Nanobody design against a DUF4314 domain-containing protein

The target is a DUF4314 domain-containing protein from uncultured Nitrososphaera sp.

Target sequence: MTRLDKTNAGRRVELVSTDDPYTKLRPGDQGTYEFCLVQSSPMENQHAIKWDSGSSLMLLQGKDSFKFVD

Starting nanobody, numbered sequentially along the chain: QVQLQESGGGLVQAGDSLRLSCTTSGSTFSIVLMGWFRQAPGEEREFGASIAINDGTDYADSVKGRFTISRDNAKNTVYLQMNSLKAEDTAVYYCAASKIGRSRRSDEYLYWGQGTQVTVSS

Folding the sequences together gives this model.
């Protein structure tokens, strides 16, 4: 069952890497964390981030990497 | 399971507008992305647009600025507003649903509607 985890909402994040071939985001781009879509397996967790660039890319915990910078 | 039903397709003239609807039903708890794909005869199925649970949207370059995806959660319905239609927009349009909140790849969508035909005559 999917649920939203807003524990880190509002924190600043920086993209480390993504395997999405369609995005214009680059490592180092920053955004504001919204929530995690919590899955039954943590590797399937998905992070909603409002990127400064305007991108809507959600990050997959098992495929993408980010860090908090605040 | 999840059922998707498209409606709103038809025959229109170039330059016309058309709005497609996709209604979801069933066990939708895990669905986090709704998308529209299209397939012209003899072509591969092509990504058109998507909307995520946080209302984030994505568009293929070929439709950006002309198509708008939106959602009405009270009606369990996703819409595709198609403006300034061109003959090359002629295709069967499919609604699809995914557990992954980003993707243009059709193989990452688990649930599919039966499709609705859009034909744009010049």
């Amino acid at each position: 069952m999917t649920r939203l985890d807003k524990t880190n909402a509002g924190r600043r994040v920086e993209l480390v890497s993504t395997d999405d071939p369609y995005t214009k985001l680059r490592p180092g781009d920053q955004g504001t964390y919204e929530f995690c879509l919590v899955q039954s397996s943590p590797m399937e967790n998905q992070h909603a981030i409002k990127w400064d660039s305007g991108s809507s890319l959600m990050l997959l915990q098992g495929k993408d990497s980010f860090k908090f910078v605040d | 399971q999840v059922q998707l039903q498209e409606s709103g397709g038809g025959l229109v003239q170039a330059g016309d507008s058309l709005r497609l609807s996709c209604t979801t039903s069933g066990s939708t708890f895990s669905i986090v992305l709704m998308g529209w794909f299209r397939q012209a005869p003899g072509e591969e199925r092509e990504f058109g647009a998507s909307i995520a649970i946080n209302d984030g949207t994505d568009y293929a370059d070929s439709v950006k600025g002309r198509f708008t995806i939106s959602r009405d959660n009270a009606k369990n319905t996703v819409y595709l507003q198609m403006n300034s239609l061109k003959a090359e927009d002629t295709a069967v349009y499919y609604c699809a649903a995914s557990k992954i909140g980003r993707s243009r790849r059709s193989d990452e969508y688990l649930y599919w509607g039966q499709g609705t035909q859009v034909t744009v005559s010049s």

All structures and effects here are computed rather than measured, with each outcome reflecting how a model rates the predicted interface.

The first design is R102K, in the nanobody's CDR3. R102 forms salt bridges with the target's D19 and D64 and rests against D20, L57 and L60. The design scores far below the start, and the model finds no reliable binding mode. Lysine keeps the charge, so the site probably also needs arginine's broad guanidinium group, which can share hydrogen bonds between two carboxylates.

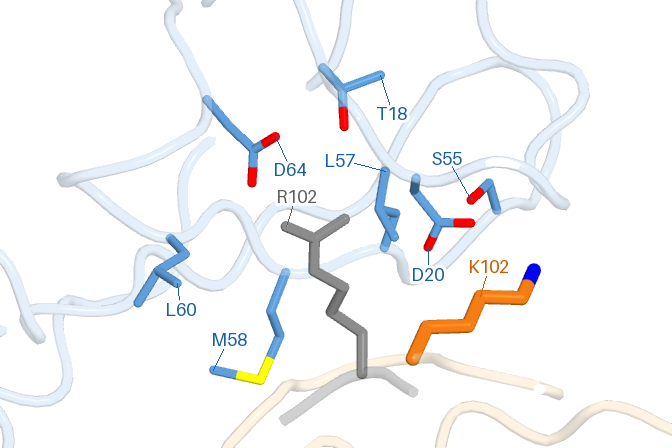
R102K near the target's D20, L57, L60 and D64, with the old side chain gray, the new one orange and target residues blue. These views use one predicted model apiece and draw its polar contacts as dashes; a bond that most other predictions lack is treated as absent in the text.

G101R changes the neighboring residue, whose backbone hydrogen bonds to the target's Q46. Predicted affinity decreases sharply, and the nanobody's placement becomes uncertain. Glycine lets a backbone approach closely and bend in ways other residues resist, and a long side chain may prevent that here.

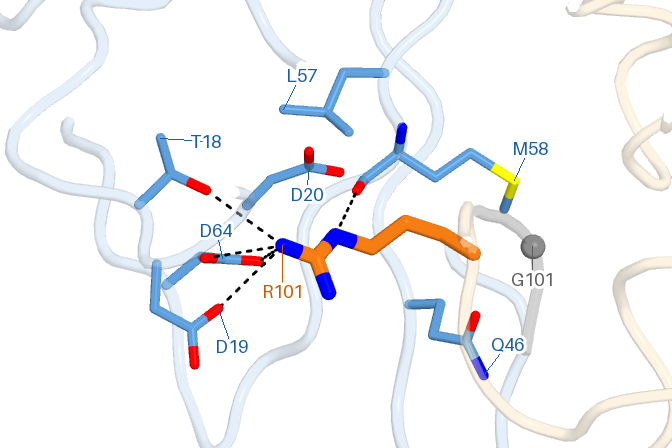
G101R with the target's D19, D20, Q46, L57 and M58.

G101F puts an aromatic ring on the same Q46-bonded glycine. It scores below the start, again without a convincing complex. A charged and a hydrophobic replacement both lose ground, which suggests a problem of space or backbone shape.

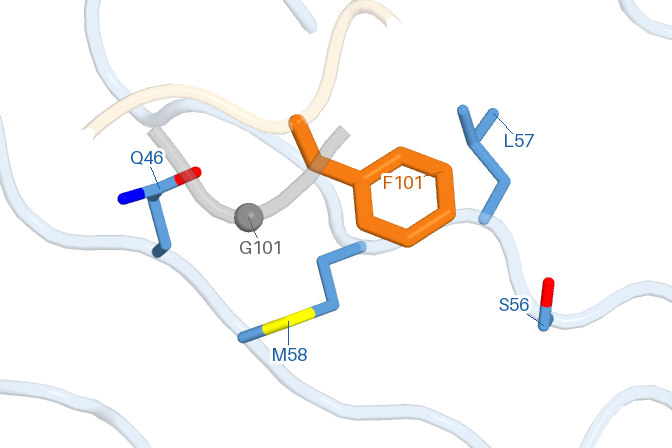
G101F with the target's Q46, S56, L57 and M58.

Also in CDR3, I100S replaces an isoleucine that lies against the target's L60. Predicted affinity decreases, and no dependable pose emerges. Serine is small and polar, so it probably cannot cover that leucine as isoleucine does.

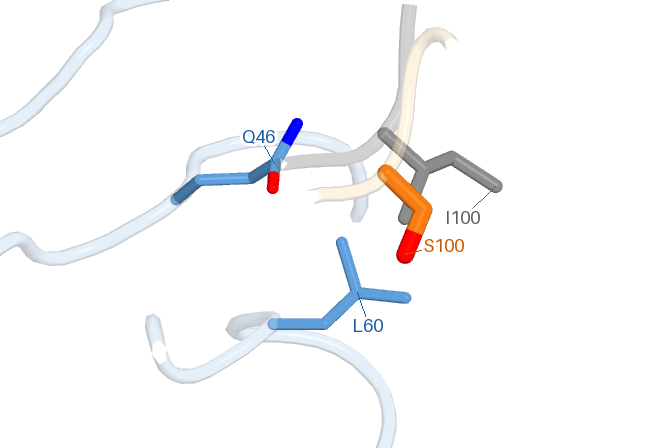
I100S with the target's Q46 and L60.

I100Q offers the target's L60 a longer side chain in place of the isoleucine. This design also scores below the start and cannot be docked with confidence. Glutamine has the reach, but its amide is likely a poor partner for a hydrocarbon surface.

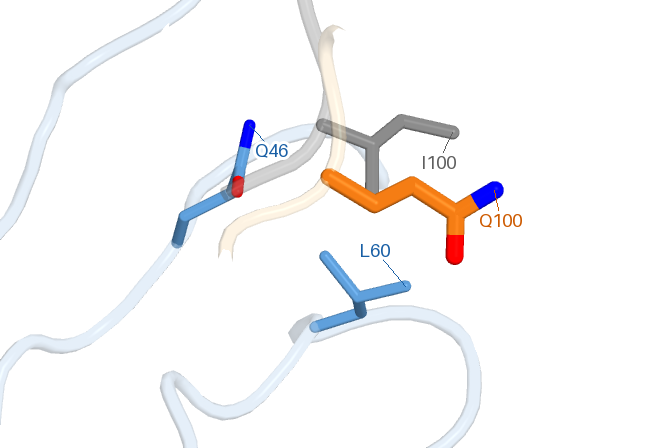
I100Q with the target's Q46 and L60.

With I100T, the residue facing the target's L60 keeps its beta branch but becomes shorter and gains a hydroxyl. The result is a decrease in predicted affinity. T100 only grazes the target's Q46, and the L60 contact is gone. Together, the three swaps suggest that this position needs hydrophobic bulk.

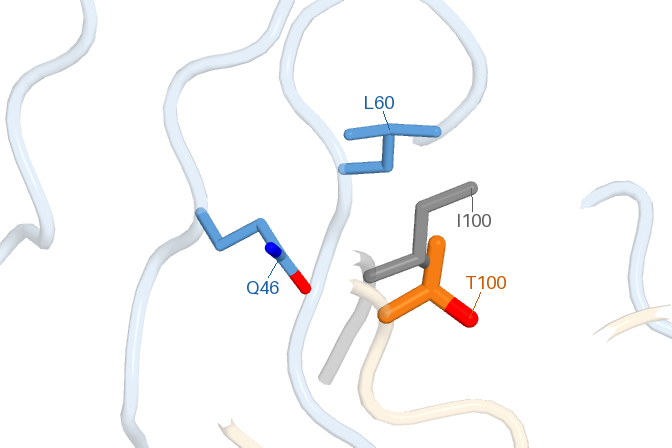
I100T with the target's Q46 and L60.

R104L swaps a CDR3 arginine that leans on the target's Y22. Predicted affinity increases, making this the best design so far, and the following designs all carry it. L104 still meets Y22, and new contacts appear in CDR2: the nanobody's S50 hydrogen bonds to the target's S56, A52 settles against that same serine, and the N54 backbone bonds to the target's K50. Leucine may cover the tyrosine without the cost of confining a flexible, charged chain, letting the whole nanobody sit more snugly.

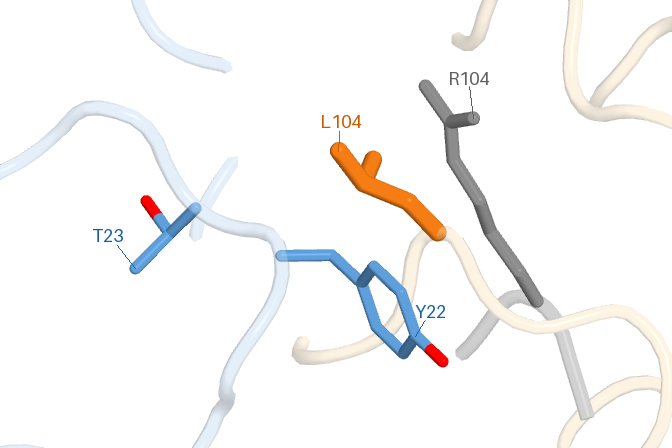
R104L with the target's Y22 and T23.

A52G removes the CDR2 methyl group that has just come to rest on the target's S56. It scores about level with the best design so far and is not kept. G52 hardly reaches S56, the nanobody's N54 loses its bonds to the target's E34 and K50, and T57 loses a backbone bond to S56. In exchange, the nanobody's I53 contacts the target's M58 and N54 contacts S56. The loop seems to rearrange, with gains roughly offsetting losses.

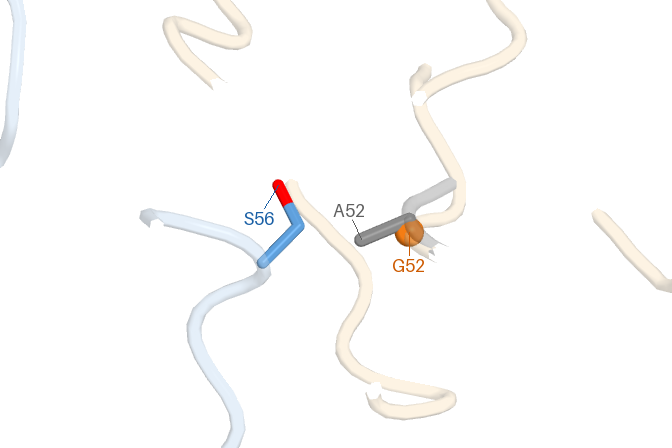
A52G with the target's S56.

R102F tries a ring in place of the arginine, which in the R104L background bridges the target's D19 and D64 and touches L60 and K63. Predicted affinity decreases steeply, leaving no trustworthy pose. Phenylalanine could suit the leucine but offers the aspartates nothing. Taken with R102K, this implies that neither charge alone nor bulk alone is enough.

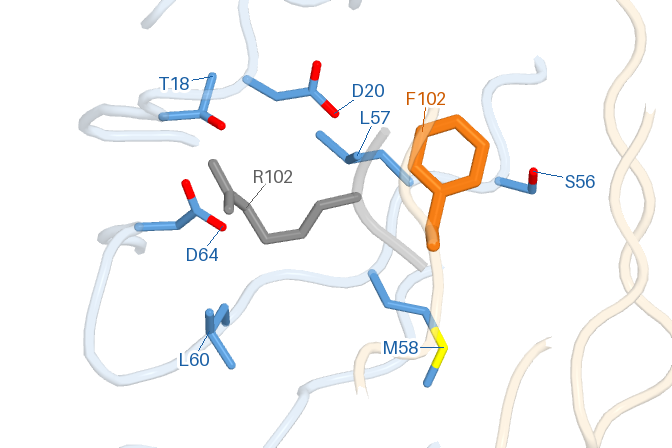
R102F with the target's D20, L57, M58, L60 and D64.

G56R adds a side chain to a CDR2 glycine that only brushes the target's K50, G54, S55 and S56. The design scores below the best so far. R56 gains a salt bridge with the target's E34 and touches K50 and S56, but it also brings positive charge close to K50. The nanobody's S50 and A52 lose hold of the target's S56, and N54 loses its bond to the backbone of the target's I49. Those losses apparently outweigh the salt bridge and some added packing by the nanobody's N54 and R102.

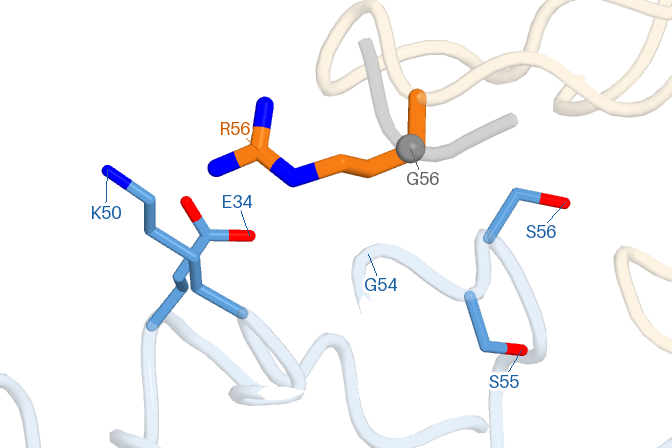
G56R with the target's E34, K50, G54, S55 and S56.

G101F comes up again, now alongside R104L, where the glycine's backbone bonds to both Q46 and the backbone of M58 on the target. It scores far below the best design so far, with no settled binding mode. The drop is larger than before, perhaps because there is now a second backbone bond to disturb.

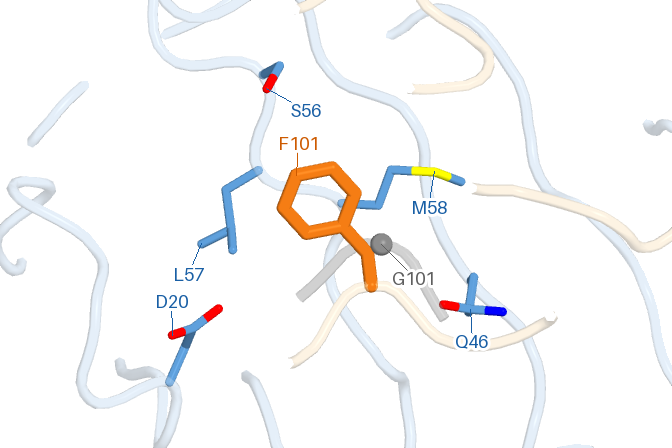
G101F in the R104L background, with the target's D20, Q46, S56, L57 and M58.

In CDR2, N54F replaces an asparagine whose side chain hydrogen bonds to the target's E34 and the backbone of I49, while its own backbone bonds to K50. Predicted affinity decreases. F54 merely lies against E34, and all of those bonds disappear. A ring seems ill suited to this polar spot, although A52G shed some of the same bonds at no clear cost, so bulk may matter too.

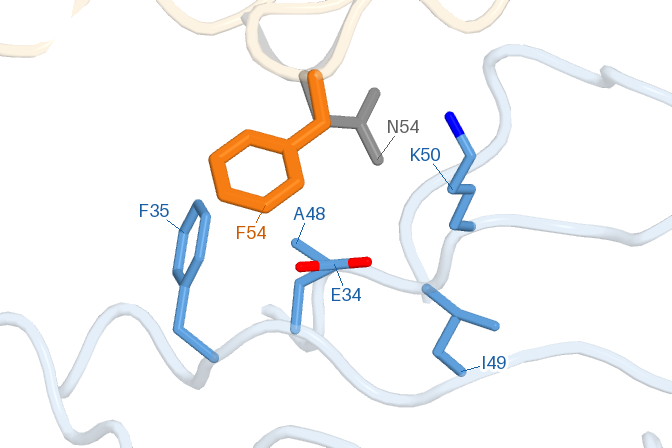
N54F with the target's E34, F35, I49 and K50.

G56E brings a negative charge to the glycine that skims the target's K50 and G54 to S56. This one scores below the best design so far. E56 forms a salt bridge with K50 and touches the target's S56, yet the nanobody's S50, A52 and N54 lose the same contacts as with G56R. Opposite charges cause the same disruption, so the likely trouble is having a sizeable side chain there at all.

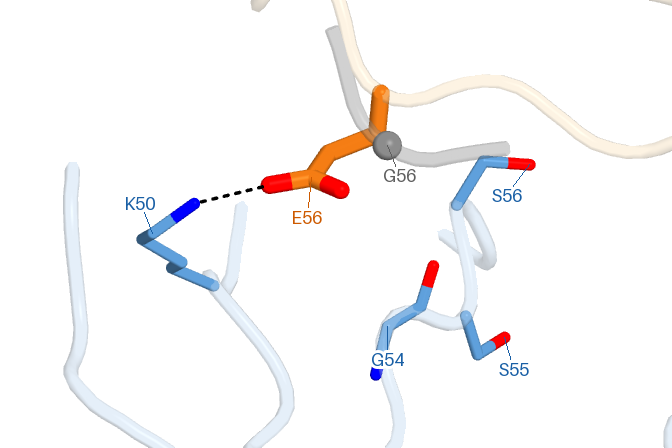
G56E with the target's K50, G54, S55 and S56.

L33F enlarges a CDR1 leucine that makes only glancing contact with the target's S56. The swap decreases predicted affinity. F33 does reach the target's S56 and M58, and the nanobody's R102 gains a salt bridge with D20 and contact with L57 on the target. However, all three CDR2 contacts that arrived with R104L are lost. The ring may wedge CDR2 away from the surface.

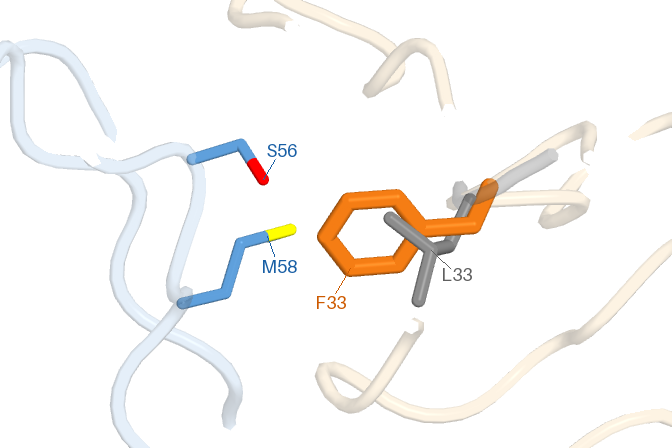
L33F with the target's S56 and M58.

D58R reverses the charge of a CDR2 aspartate that hydrogen bonds to the target's S55 and S56, including the backbone of S56. Predicted affinity decreases greatly, and the model cannot place the nanobody reliably. A short carboxylate is well suited to accepting bonds from hydroxyls and a backbone NH, whereas arginine is a long donor and probably cannot fill that role.

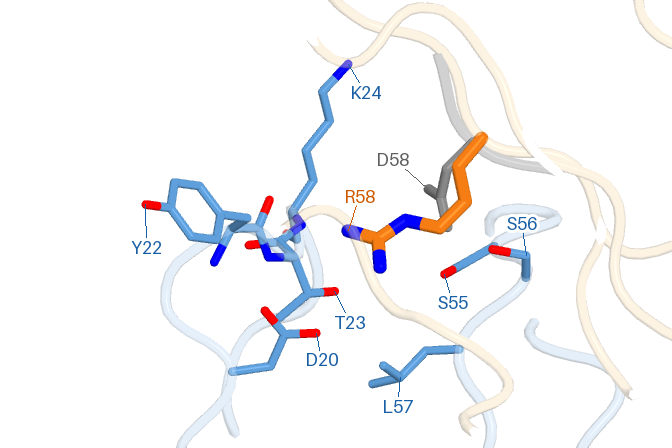
D58R laid onto the earlier design's pose, with the target's Y22, K24, S55, S56 and L57.

G56N gives the glycine beside the target's K50 and G54 to S56 a smaller, neutral side chain. It scores below the best design so far. N56 hydrogen bonds to the target's K50 and to the backbones of I49 and S55, but the nanobody's S50, A52 and N54 give up the same contacts once more. All three replacements make plausible interactions of their own, and all appear to push the loop out of a closer fit.

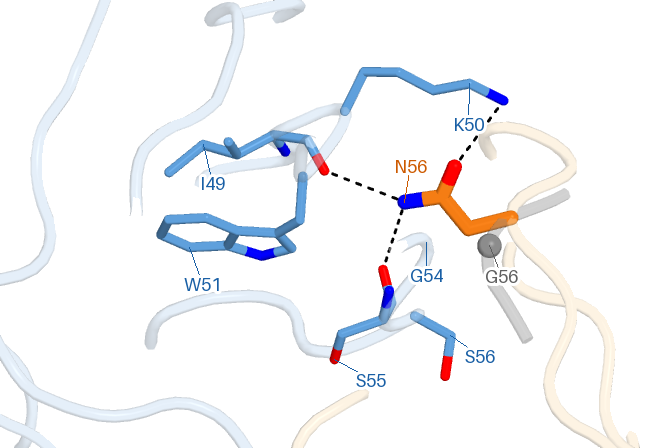
G56N with the target's I49, K50, G54, S55 and S56.

D58N keeps the shape of the aspartate bonded to the target's S55 and S56 while removing its charge. The design scores far below the best so far and yields no credible pose. Since size scarcely changes, the site probably depends on the negative charge or on having two accepting oxygens, one of which asparagine turns into a donor.

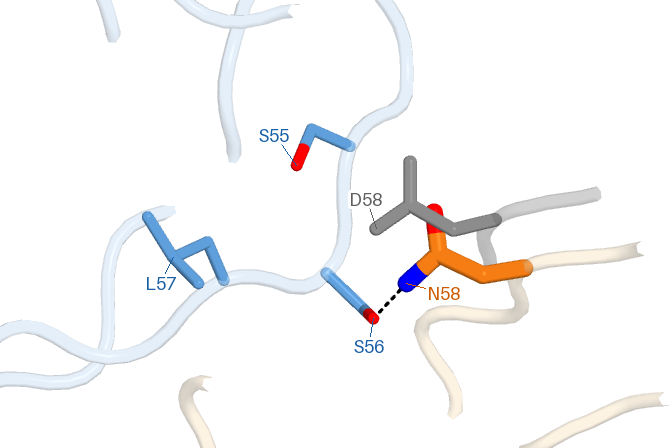
D58N with the target's S55, S56 and L57.

R105P replaces a CDR3 arginine that rests on the target's Y22. Predicted affinity increases by a wide margin, so this becomes the best design so far and is carried forward with R104L. P105 itself has no lasting contact with the target. Instead, the nanobody's S103 and framework F47 now meet Y22, and its K64 no longer sits near the like-charged K24 of the target, while V32 leaves the target's L37. Proline may hold CDR3 in a favorable shape, or removing the arginine may simply make room around Y22; this swap cannot separate the two.

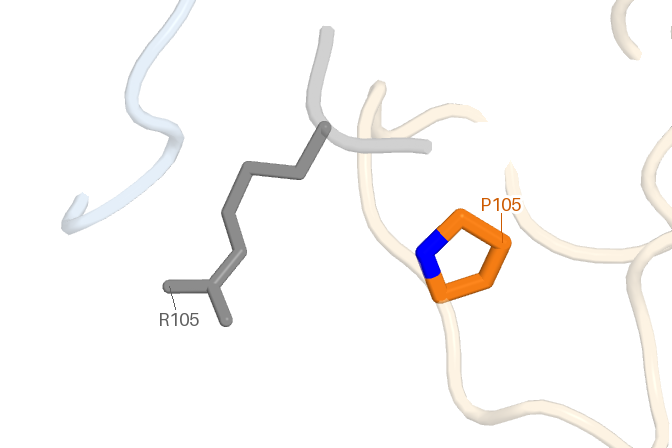
R105P with the old nanobody laid onto the new pose and no target residue close enough to be drawn.

D58L puts a hydrophobic side chain of similar size in place of the aspartate that bonds to the target's S55 and S56. It scores far below the best design so far, and the pose is no longer well defined. Leucine's side chain cannot hydrogen bond, which fits the inference from D58R and D58N that these serines need a carboxylate.

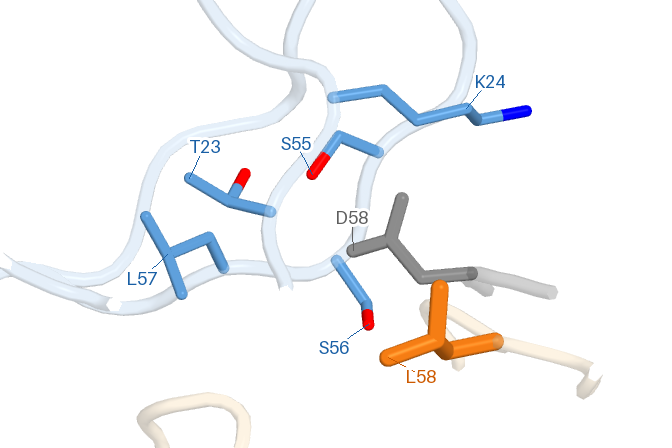
D58L with the target's T23, K24, S55, S56 and L57.

The best design overall is R104L/R105P. It scores far above the start, though the model is only moderately confident in its interface.

Final sequence: QVQLQESGGGLVQAGDSLRLSCTTSGSTFSIVLMGWFRQAPGEEREFGASIAINDGTDYADSVKGRFTISRDNAKNTVYLQMNSLKAEDTAVYYCAASKIGRSLPSDEYLYWGQGTQVTVSS

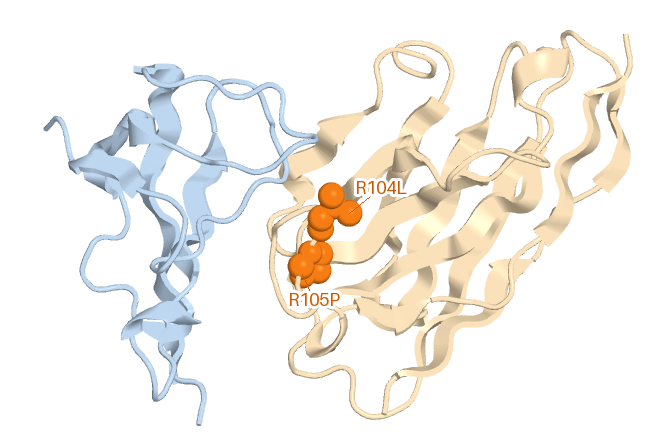
The final complex, with the target pale blue, the nanobody pale orange and the side chains changed from the start as orange spheres.

Against this target, the predictions favor two charged anchors on the nanobody: arginine at 102 to bridge the target's D19 and D64, and aspartate at 58 to bond with its S55 and S56. Even the conservative swaps to lysine and asparagine carry large predicted costs. Glycine is preferred at 101, whose backbone meets the target's Q46 and M58, and at 56, where it seems to let CDR2 lie close. Asparagine at 54 suits the polar patch of the target's E34, I49 backbone and K50. Isoleucine at 100 is favored over polar residues, although its L60 contact is seen in the starting model and is not among the final model's main contacts.

Around the target's P21 and Y22, the predictions favor uncharged, hydrophobic surfaces. In the final model the nanobody's L104 rests on P21, its F47 and S103 on Y22, and P105 appears to help indirectly. Other contacts, untested by swaps, include the nanobody's V32 on the target's M58, I53 on F35, and D61 paired with K24. What the predictions disfavor is changing either anchor, adding side chains to the two glycines, or placing rings at 33 and 54. A new salt bridge or hydrogen bond tends not to pay when it costs the nanobody its close fit around the target's S56.